Shaping a minibinder against an alphaproteobacterial thioesterase

The binder covers a largely helical surface of a thioesterase from Alphaproteobacteria. An exposed tryptophan lies near the target's N-terminus, a patch of leucines and valines runs alongside it, and several arginines and an aspartate border the site. The 68-residue minibinder lays two helices across this surface.

Target sequence: MKLYARSLPALWRGATGATIAPDAVLATRFRVLPHDIDLNGHLNNGRYFQLMDLARVEWLLRTGIARQVLRRRWRPVLASSAIHFRRELALWEPATATTRLLGWEGHWVYLEHAILTASGRQAALGLVRAGFRHGGSWVPIDRLAAALPHQVARPPLPPQVTAWQGLDGVFAGLIGRAA

Starting binder: MRKLNAAEFKEMIEIADYFLEILEEMKKAGAGSSGQYQEHISFLYQQIKIFAADLRERLKEAEAEEAQ

Computed backbone of the complex, before any changes:
């Protein structure tokens, strides 16, 4: 089926927008078309992930990360995500996704996405843990950060990230428990 | 939105094509996984596929302008 093909503005902003520092908060505005996205106009949790996916692609383009990933043939990996839903978005309702770098440690980068209504109310909040693989190994994020056009010092990890790291330790203990 | 030259369009096409390659690999590796996972991959693939086609059309225009 051949659609009336126009790419979403987020991808064009990624291609044509000024390069940003990785720690700049990126706002991605969306116009959601019925035939491009969904299941008969019914909103579900998957739509929030789709908006976050598009916002993350714009962020990768605008930071210069996508260019480095191509040049080095790194494979992006979305290792984990967590999302808190607050408000449903109706079909045709405008939304804004923000992308914020929370920090990185080792080979893990952490991002936060907020989905906002036109009035600025939070519809969803997402956290993402991601990394890159090359040749069977994880790529240290320090190597990526050093290659970008705008340099950013590694920030201290915020509480939501340190809680995730603690939870991993808790689950490891639960799994290893002998009865 | 600034106007891209032909070289910039070519680079962006390479990036888009690489993402499509990655998404195809993920779709094949995830065959038999949940429908929601496949739906996410298919959505992003379609959007980047449309974007790559738009970039190629604009590249033709940029090349014509630079040849004049």
């Amino acid at each position: 089926m051949k659609l009336y093909a126009r790419s979403l503005p987020a991808l064009w902003r990624g291609a044509t927008g000024a390069t940003i520092a990785p720690d700049a908060v990126l706002a991605t505005r969306f116009r959601v078309l019925p035939h491009d996205i969904d299941l008969n106009g019914h909103l579900n949790n998957g739509r929030y992930f789709q908006l976050m996916d598009l916002a993350r692609v714009e962020w990768l383009l605008r930071t210069g990360i996508a260019r480095q990933v191509l040049r080095r043939r790194w494979r992006p990996v979305l290792a984990s995500s967590a999302i808190h839903f607050r408000r449903e978005l109706a079909l045709w309702e405008p939304a804004t996704a923000t992308t914020r770098l929370l920090g990185w440690e080792g080979h893990w980068v952490y991002l936060e996405h907020a989905i906002l209504t036109a009035s600025g109310r939070q519809a969803a909040l997402g956290l993402v843990r991601a990394g890159f693989r090359h040749g069977g190994s994880w790529v240290p994020i320090d190597r990526l950060a050093a290659a970008l056009p705008h340099q950013v010092a590694r920030p201290p990890l915020p509480p939501q990230v340190t809680a995730w790291q603690g939870l991993d330790g808790v689950f490891a203990g639960l799994i290893g428990r002998a009865a | 939105m600034r106007k891209l030259n032909a070289a910039e369009f070519k680079e962006m096409i390479e990036i888009a094509d690489y993402f499509l390659e990655i998404l195809e690999e993920m779709k094949k590796a995830g065959a038999g996984s949940s429908g929601q996972y496949q739906e996410h991959i298919s959505f992003l693939y379609q959007q980047i596929k449309i974007f790559a086609a738009d970039l190629r059309e604009r590249l033709k225009e940029a090349e014509a302008e630079e040849a004049q």

Every structure and binding outcome here is computed, and nothing has been measured. Each round changes the incumbent, the best binder so far, and is judged against it.

1. The first round is R2I/I22M/D54L. Binder Arg2 grazes target Thr16, Ile22 rests on target Pro76, and Asp54 lies against target Trp12. The changes probably leave the binder holding the target less tightly, so the starting design stays. Met22 adds contact with target Arg75, but the salt bridge from binder Glu25 to that arginine disappears, as does binder Met12's contact with target Leu61. The longer methionine may disturb the charge pair, though its effect is not isolated.

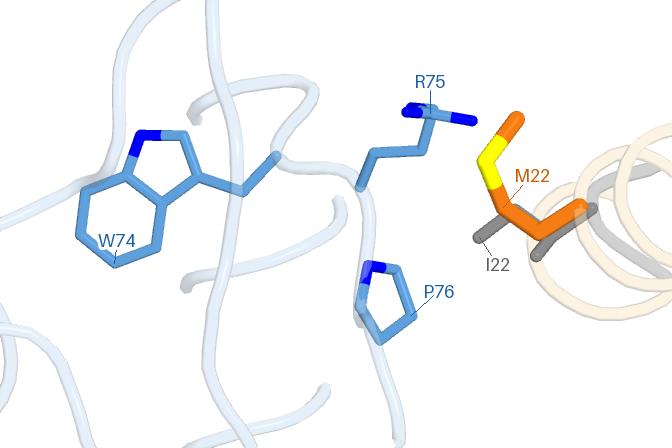
I22M beside target Trp74, Arg75 and Pro76, with the old side chain gray, the new one orange and target residues blue. Dashes in these pictures mark polar contacts in a single prediction; the description keeps to bonds found in a majority of the models.

2. A31R replaces a binder loop alanine that has no steady contact with the target. Relative to the incumbent, it seems in the prediction to leave complex formation unaffected, and it is not kept. The arginine finds no partner either, which likely explains the indifference.

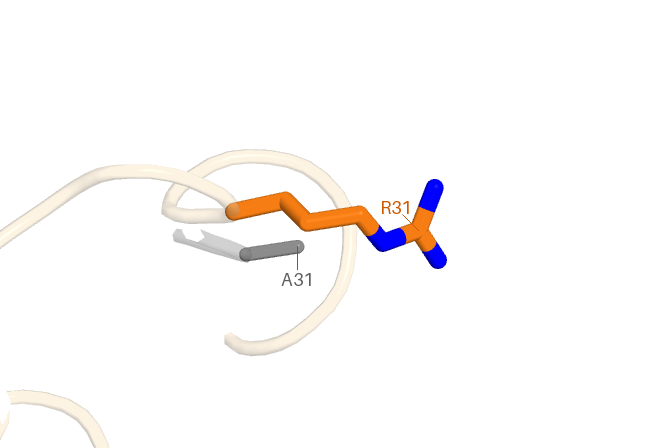
A31R, with no target residue close enough to be drawn.

3. E8R reverses the charge at a first-helix position with no lasting target contact. The predicted interface is likely worse than the incumbent's, and Glu8 stays. Arg8 hydrogen-bonds to the backbone of target Ala15 but comes close to target Arg67. Binder Met1, Met12 and Ile15 lose contact with target Thr16, Leu61 and Arg67, respectively. That loosened packing, perhaps prompted by repulsion, may outweigh the new bond.

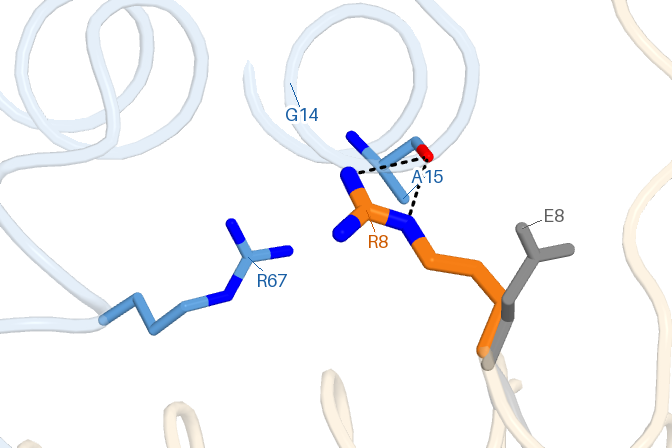
E8R with target Gly14, Ala15 and Arg67.

4. Q47A trims a second-helix glutamine that leans on target Leu54. If you make this change, predicted binding stays about level, and the incumbent stands. Ala47 only brushes target Tyr4, Ser7 and Leu11, while binder Phe43 and Gln46 pick up target Tyr4. These gains may offset the lost contact.

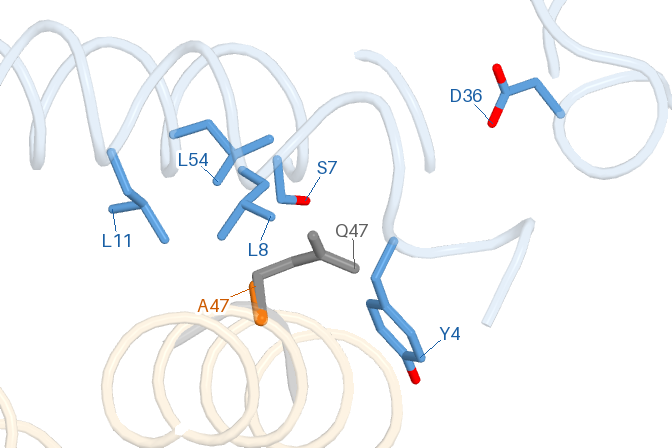
Q47A amid target Tyr4, Ser7, Leu8, Leu11, Asp36 and Leu54.

5. Next comes R2K/K28A/D54E. Binder Arg2 skims target Thr16, Lys28 has no steady partner, and Asp54 sits against target Trp12. As far as predicted binding goes, the set is beneficial, and it becomes the incumbent. Lys2 forms a backbone-to-backbone hydrogen bond with Thr16, while Ala28 stays out of contact. Glu54 keeps the Trp12 packing and adds a hydrogen bond to it, plausibly because an extra methylene extends the carboxylate's reach. No single change can claim the gain.

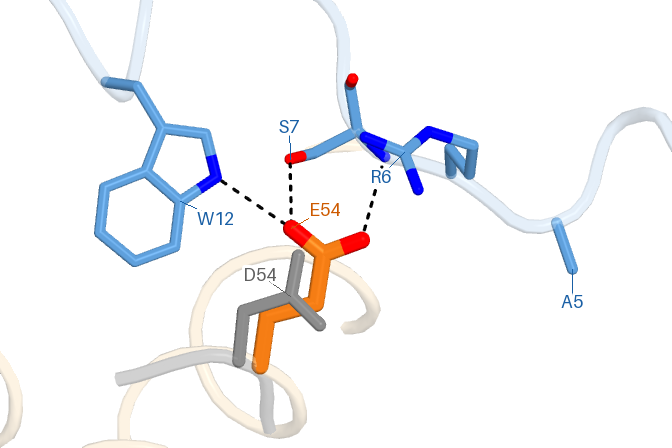
D54E with target Ala5, Arg6, Ser7 and Trp12.

6. E14L puts a hydrophobic side chain where binder Glu14 just reaches target Leu70. Think of it as neutral for predicted binding; it is not carried forward. Leu14 makes the same glancing contact, and binder Tyr18 slips off target Arg75. The position seems too peripheral for a leucine to bury much surface.

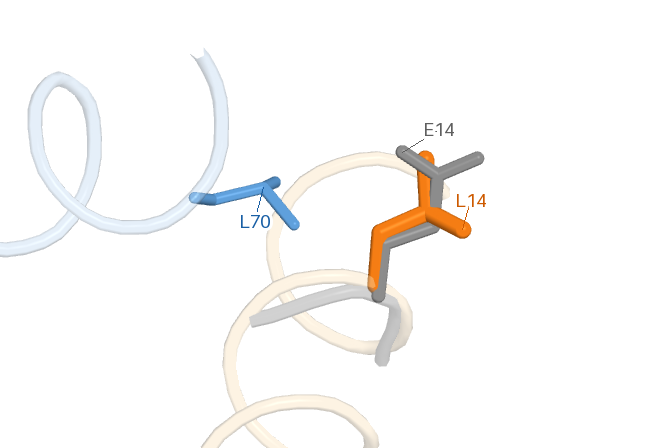
E14L next to target Leu70.

7. F43W enlarges the binder ring that lies against target Gln50 and Leu54. The binder probably holds the target about as tightly as before, so Phe43 remains. Trp43 keeps only Gln50, while binder Leu44 loses target Val57 and binder Gln47 loses target Leu54. The contacts do not explain why these losses cost so little.

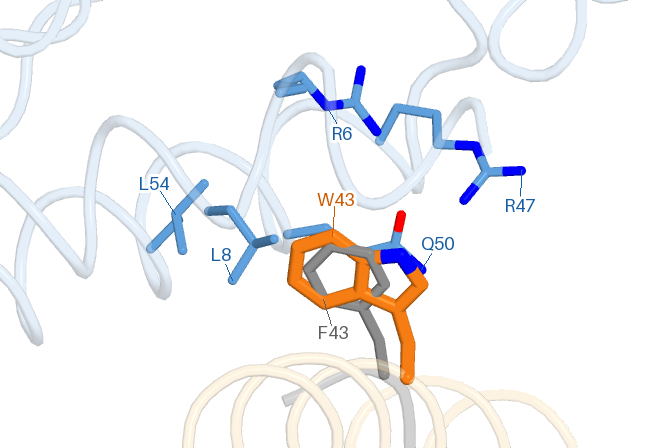
F43W among target Arg6, Leu8, Arg47, Gln50 and Leu54.

8. In M1L/Y18W/F43I, binder Met1 starts against target Arg13 and Thr16, and Phe43 against target Gln50 and Leu54. Tyr18 nestles among target Val69, Leu70, Arg73 and Arg75, hydrogen-bonding to the backbone of Arg73 and Trp74. Relative to the incumbent, the trio is predicted to strongly disfavor complex formation, and it is dropped. Leu1 preserves its contacts and Ile43 keeps only Gln50. Trp18 touches Val69, Leu70 and Pro76 but makes neither backbone bond. The missing tyrosine hydroxyl is a reasonable suspect, since similar contact losses around position 43 were tolerated in round 7.

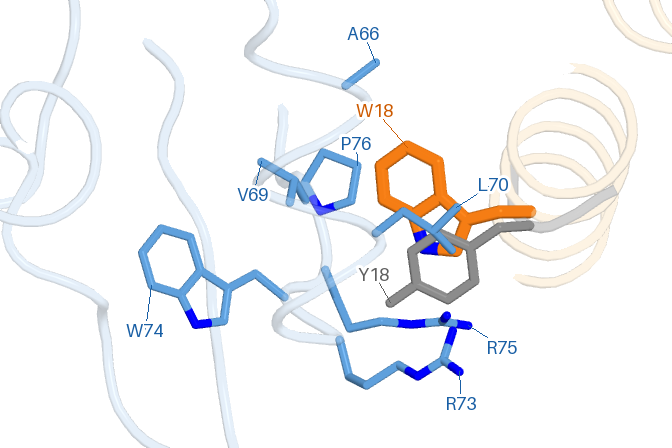
Y18W with target Ala66, Val69, Leu70, Arg73, Trp74, Arg75 and Pro76.

9. Y18N/M26Y/R58I replaces the same tyrosine, along with binder Met26, which has no steady contact, and Arg58, which lies along target Trp12. The modelled interface is much worse than the incumbent's, and the set is discarded. Asn18 reaches only target Leu70. Tyr26 gains a hydrogen bond to the backbone of target Pro76, and Ile58 contacts target Tyr4 and Trp12. Both replacements of Tyr18 forfeit its backbone bonds, suggesting that a ring tipped with a hydroxyl matters, though neither was tested alone.

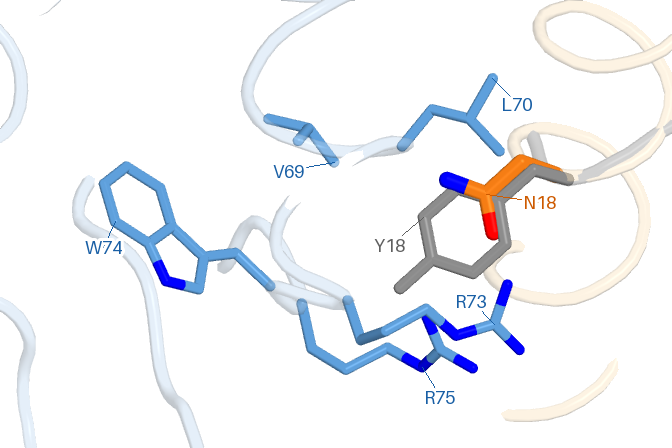
Y18N with target Val69, Leu70, Arg73, Trp74 and Arg75.

10. H40K alters a binder histidine that touches target Phe49 and hydrogen-bonds to target Asp53. If you make this change, predicted binding goes up, and the variant becomes the incumbent. Lys40 gives up Phe49 but lies against Asp53 and forms a salt bridge with it. Lysine is more reliably charged than histidine, which probably helps despite the nearby target Arg56. Elsewhere, binder Phe19 gains target Val57, Glu39 makes a backbone hydrogen bond to target Gln50, and Gln47 reaches target Leu8, while Phe43 and Gln47 leave target Leu54.

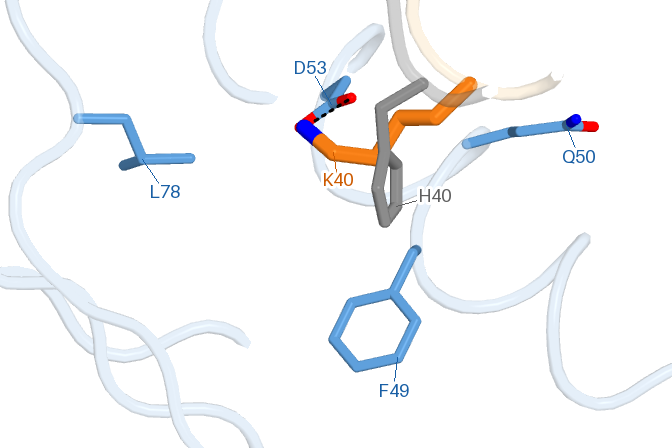
H40K with target Phe49, Gln50, Asp53 and Leu78.

11. E8R/Q46F/I50V changes binder Glu8 and Gln46, neither in steady contact, and Ile50, which fits against target Tyr4, Arg6 and Ser7. For predicted binding, the combination is highly detrimental, and it is set aside. Arg8 has no stable partner this time, Phe46 grazes target Ala5, and Val50 trades Tyr4 for Ala5. Binder Lys2 loses its bond to target Thr16, and Met12 again leaves target Leu61. E8R was unfavorable alone, so it may share the blame.

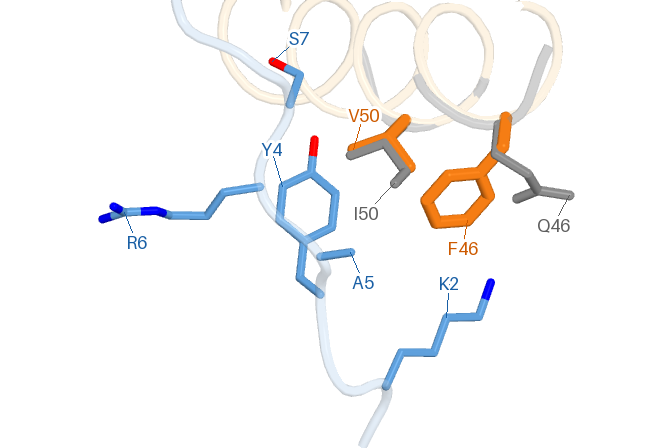
I50V and Q46F beside target Lys2, Tyr4, Ala5, Arg6 and Ser7.

12. E25Q/F43L/R58Y involves three contacting residues. Binder Glu25 pairs with target Arg75, Phe43 now sits among target Tyr4, Leu8, Arg47 and Gln50, and Arg58 flanks target Trp12. Think of this as a large downgrade to predicted binding; the incumbent stays. The variant cannot be placed on the target reliably, so its contacts are unknown. Removing the charge at 25 and the ring at 43 could each contribute.

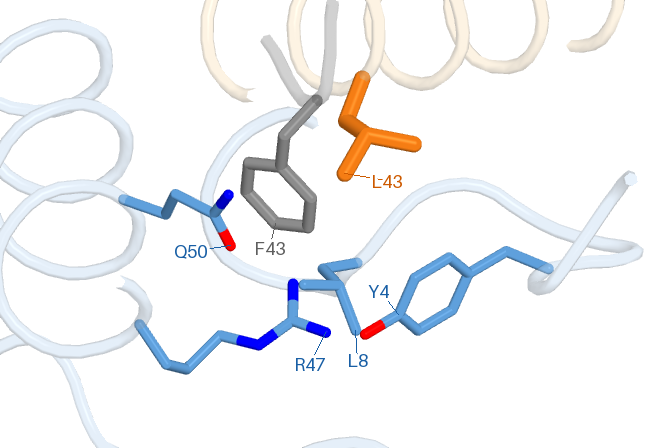
F43L, with the variant laid onto the earlier design's pose, near target Tyr4, Leu8, Arg47 and Gln50.

13. E25K/E54D/L55I again changes the partner of target Arg75. It also shortens binder Glu54, which hydrogen-bonds to target Ser7 and Trp12, and replaces Leu55, which rests on that tryptophan. The binder probably holds the target far less tightly, and the changes are dropped. Again no trustworthy bound arrangement emerges. Both variants that remove Glu25's negative charge fare this way, hinting that its salt bridge matters, although the accompanying changes could be responsible.

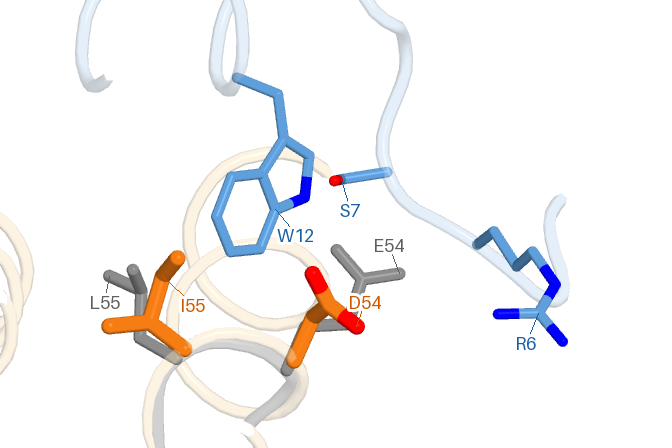
E54D and L55I, with the variant laid onto the earlier design's pose, near target Arg6, Ser7 and Trp12.

14. With F19Y/E21Q/Q47E, the old contacts are binder Phe19 against target Val57 and Ala66, and Gln47 against target Leu8, with a hydrogen bond to its backbone. Glu21 has no steady partner. Relative to the incumbent, the set is computed to strongly disfavor complex formation, and it is not kept. Tyr19 merely brushes target Ala66 and Pro76, Gln21 stays free, and Glu47 shifts to target Ser7. A hydroxyl may suit the nonpolar patch poorly, and a carboxylate cannot donate a hydrogen bond as glutamine can.

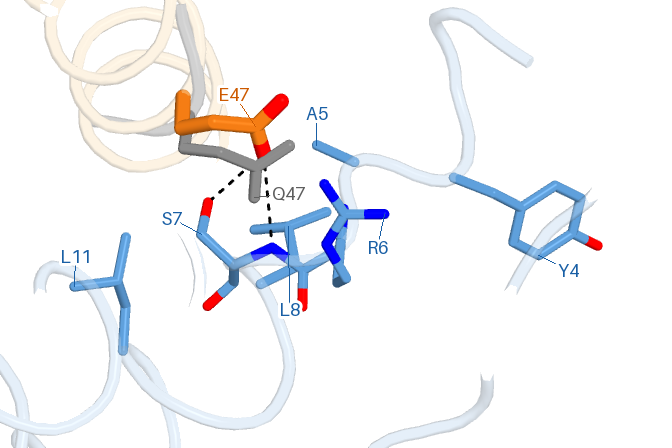
Q47E with target Tyr4, Ala5, Arg6, Ser7, Leu8 and Leu11.

15. Q36H/I50D/R58Y replaces binder Gln36, which skims target Gly46, Ile50, which lies against target Tyr4, Arg6 and Ser7, and Arg58, beside target Trp12. The predicted interface is far worse than the incumbent's, which remains. Tyr58 still touches Trp12, but His36 and Asp50 have no steady contacts. Binder Lys40 loses its packing against target Asp53, and Leu44 leaves target Val57. A short, charged side chain at 50 plausibly removes support for the second helix.

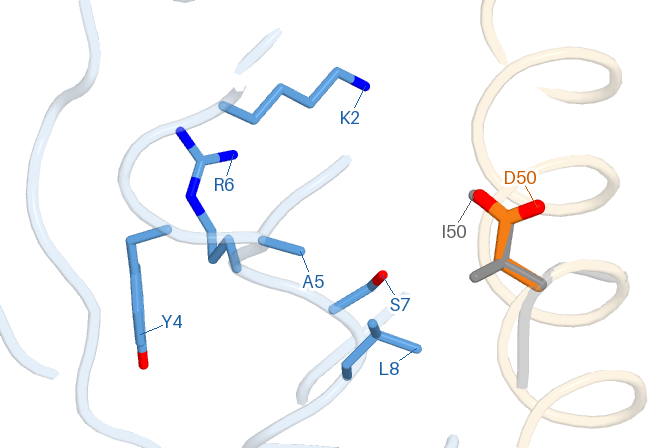
I50D with target Lys2, Tyr4, Ala5, Arg6, Ser7 and Leu8.

16. A16T changes a first-helix alanine with no steady target contact. If you make this change, predicted binding goes down, so Ala16 stays. Thr16 of the binder makes no steady contact either, yet Phe19 loses target Val57, Glu39 loses its bond to target Gln50, and Phe43 and Gln47 return to target Leu54. The effect looks indirect: a beta-branched residue suits helices less well and may shift how the binder's own helices fit together.

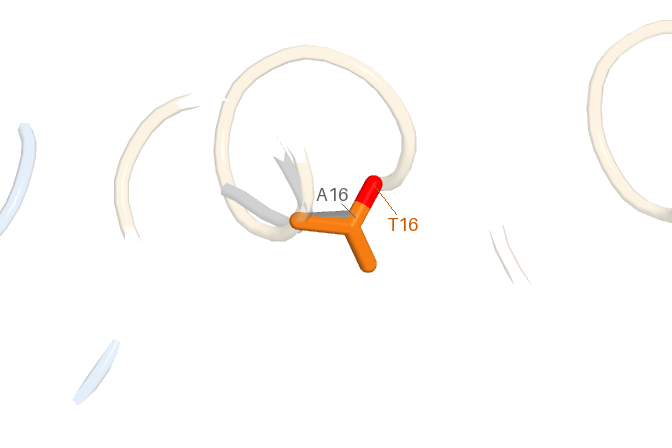
A16T, with no target residue near enough to be shown.

17. S42D adds a charge at a second-helix serine with no lasting target contact. As far as predicted binding goes, it is neutral, and it is not adopted. Asp42 also lacks a partner, and binder Glu54 gains only some packing against target Ser7. The position appears to lie outside the working interface.

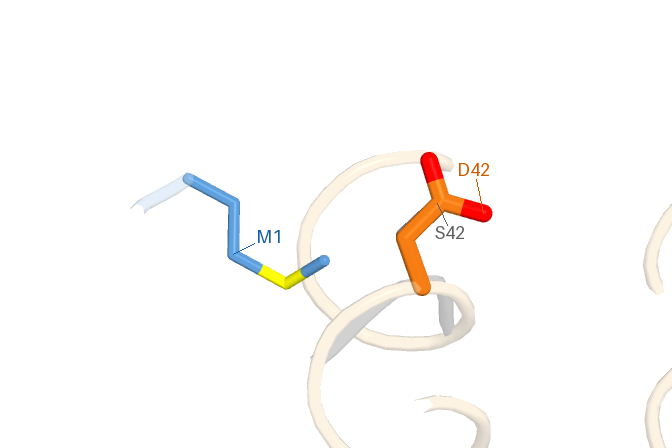
S42D with target Met1.

The best design overall is the incumbent from round 10, carrying R2K/K28A/H40K/D54E. It is predicted to bind better than the start, and its interface is modelled with confidence.

Final binder: MKKLNAAEFKEMIEIADYFLEILEEMKAAGAGSSGQYQEKISFLYQQIKIFAAELRERLKEAEAEEAQ

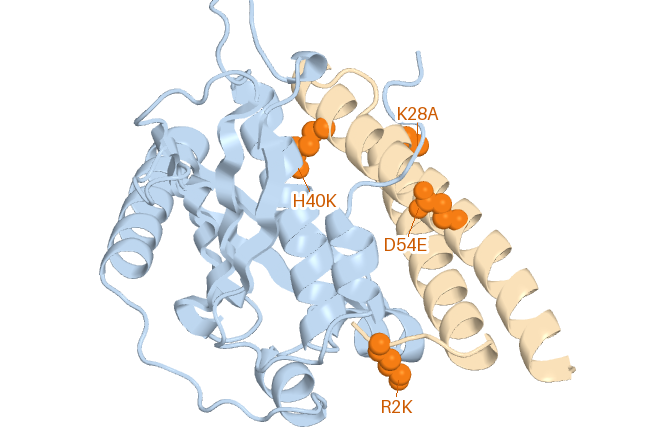
The whole final complex, with the target pale blue, the binder pale orange and side chains that differ from the start as orange spheres.

The predictions favor a hydrophobic center with well-matched polar contacts around it. Binder Phe9, Phe51, Leu55 and Arg58 surround target Trp12, while Met12, Ile15, Phe19 and Leu44 cover the patch formed by target Leu54, Val57, Leu61, Ala66 and Leu70. Binder Phe43 and Ile50 supply nonpolar bulk against the target's N-terminal loop.

Among the polar contacts, the clearest preference is for lysine at binder position 40, opposite target Asp53. The models also keep acids at 11 and 25, facing target Arg67 and Arg75. Evidence from combined changes favors tyrosine at 18, bonding to the target backbone, and glutamate at 54, reaching target Ser7 and Trp12.

The predictions argue against arginine at binder position 8 and threonine at 16. Less directly, they warn against removing the charge at 25, replacing Tyr18, adding a hydroxyl at 19 or shrinking Ile50. The changes tried at peripheral positions 14, 31 and 42 offer no predicted gain.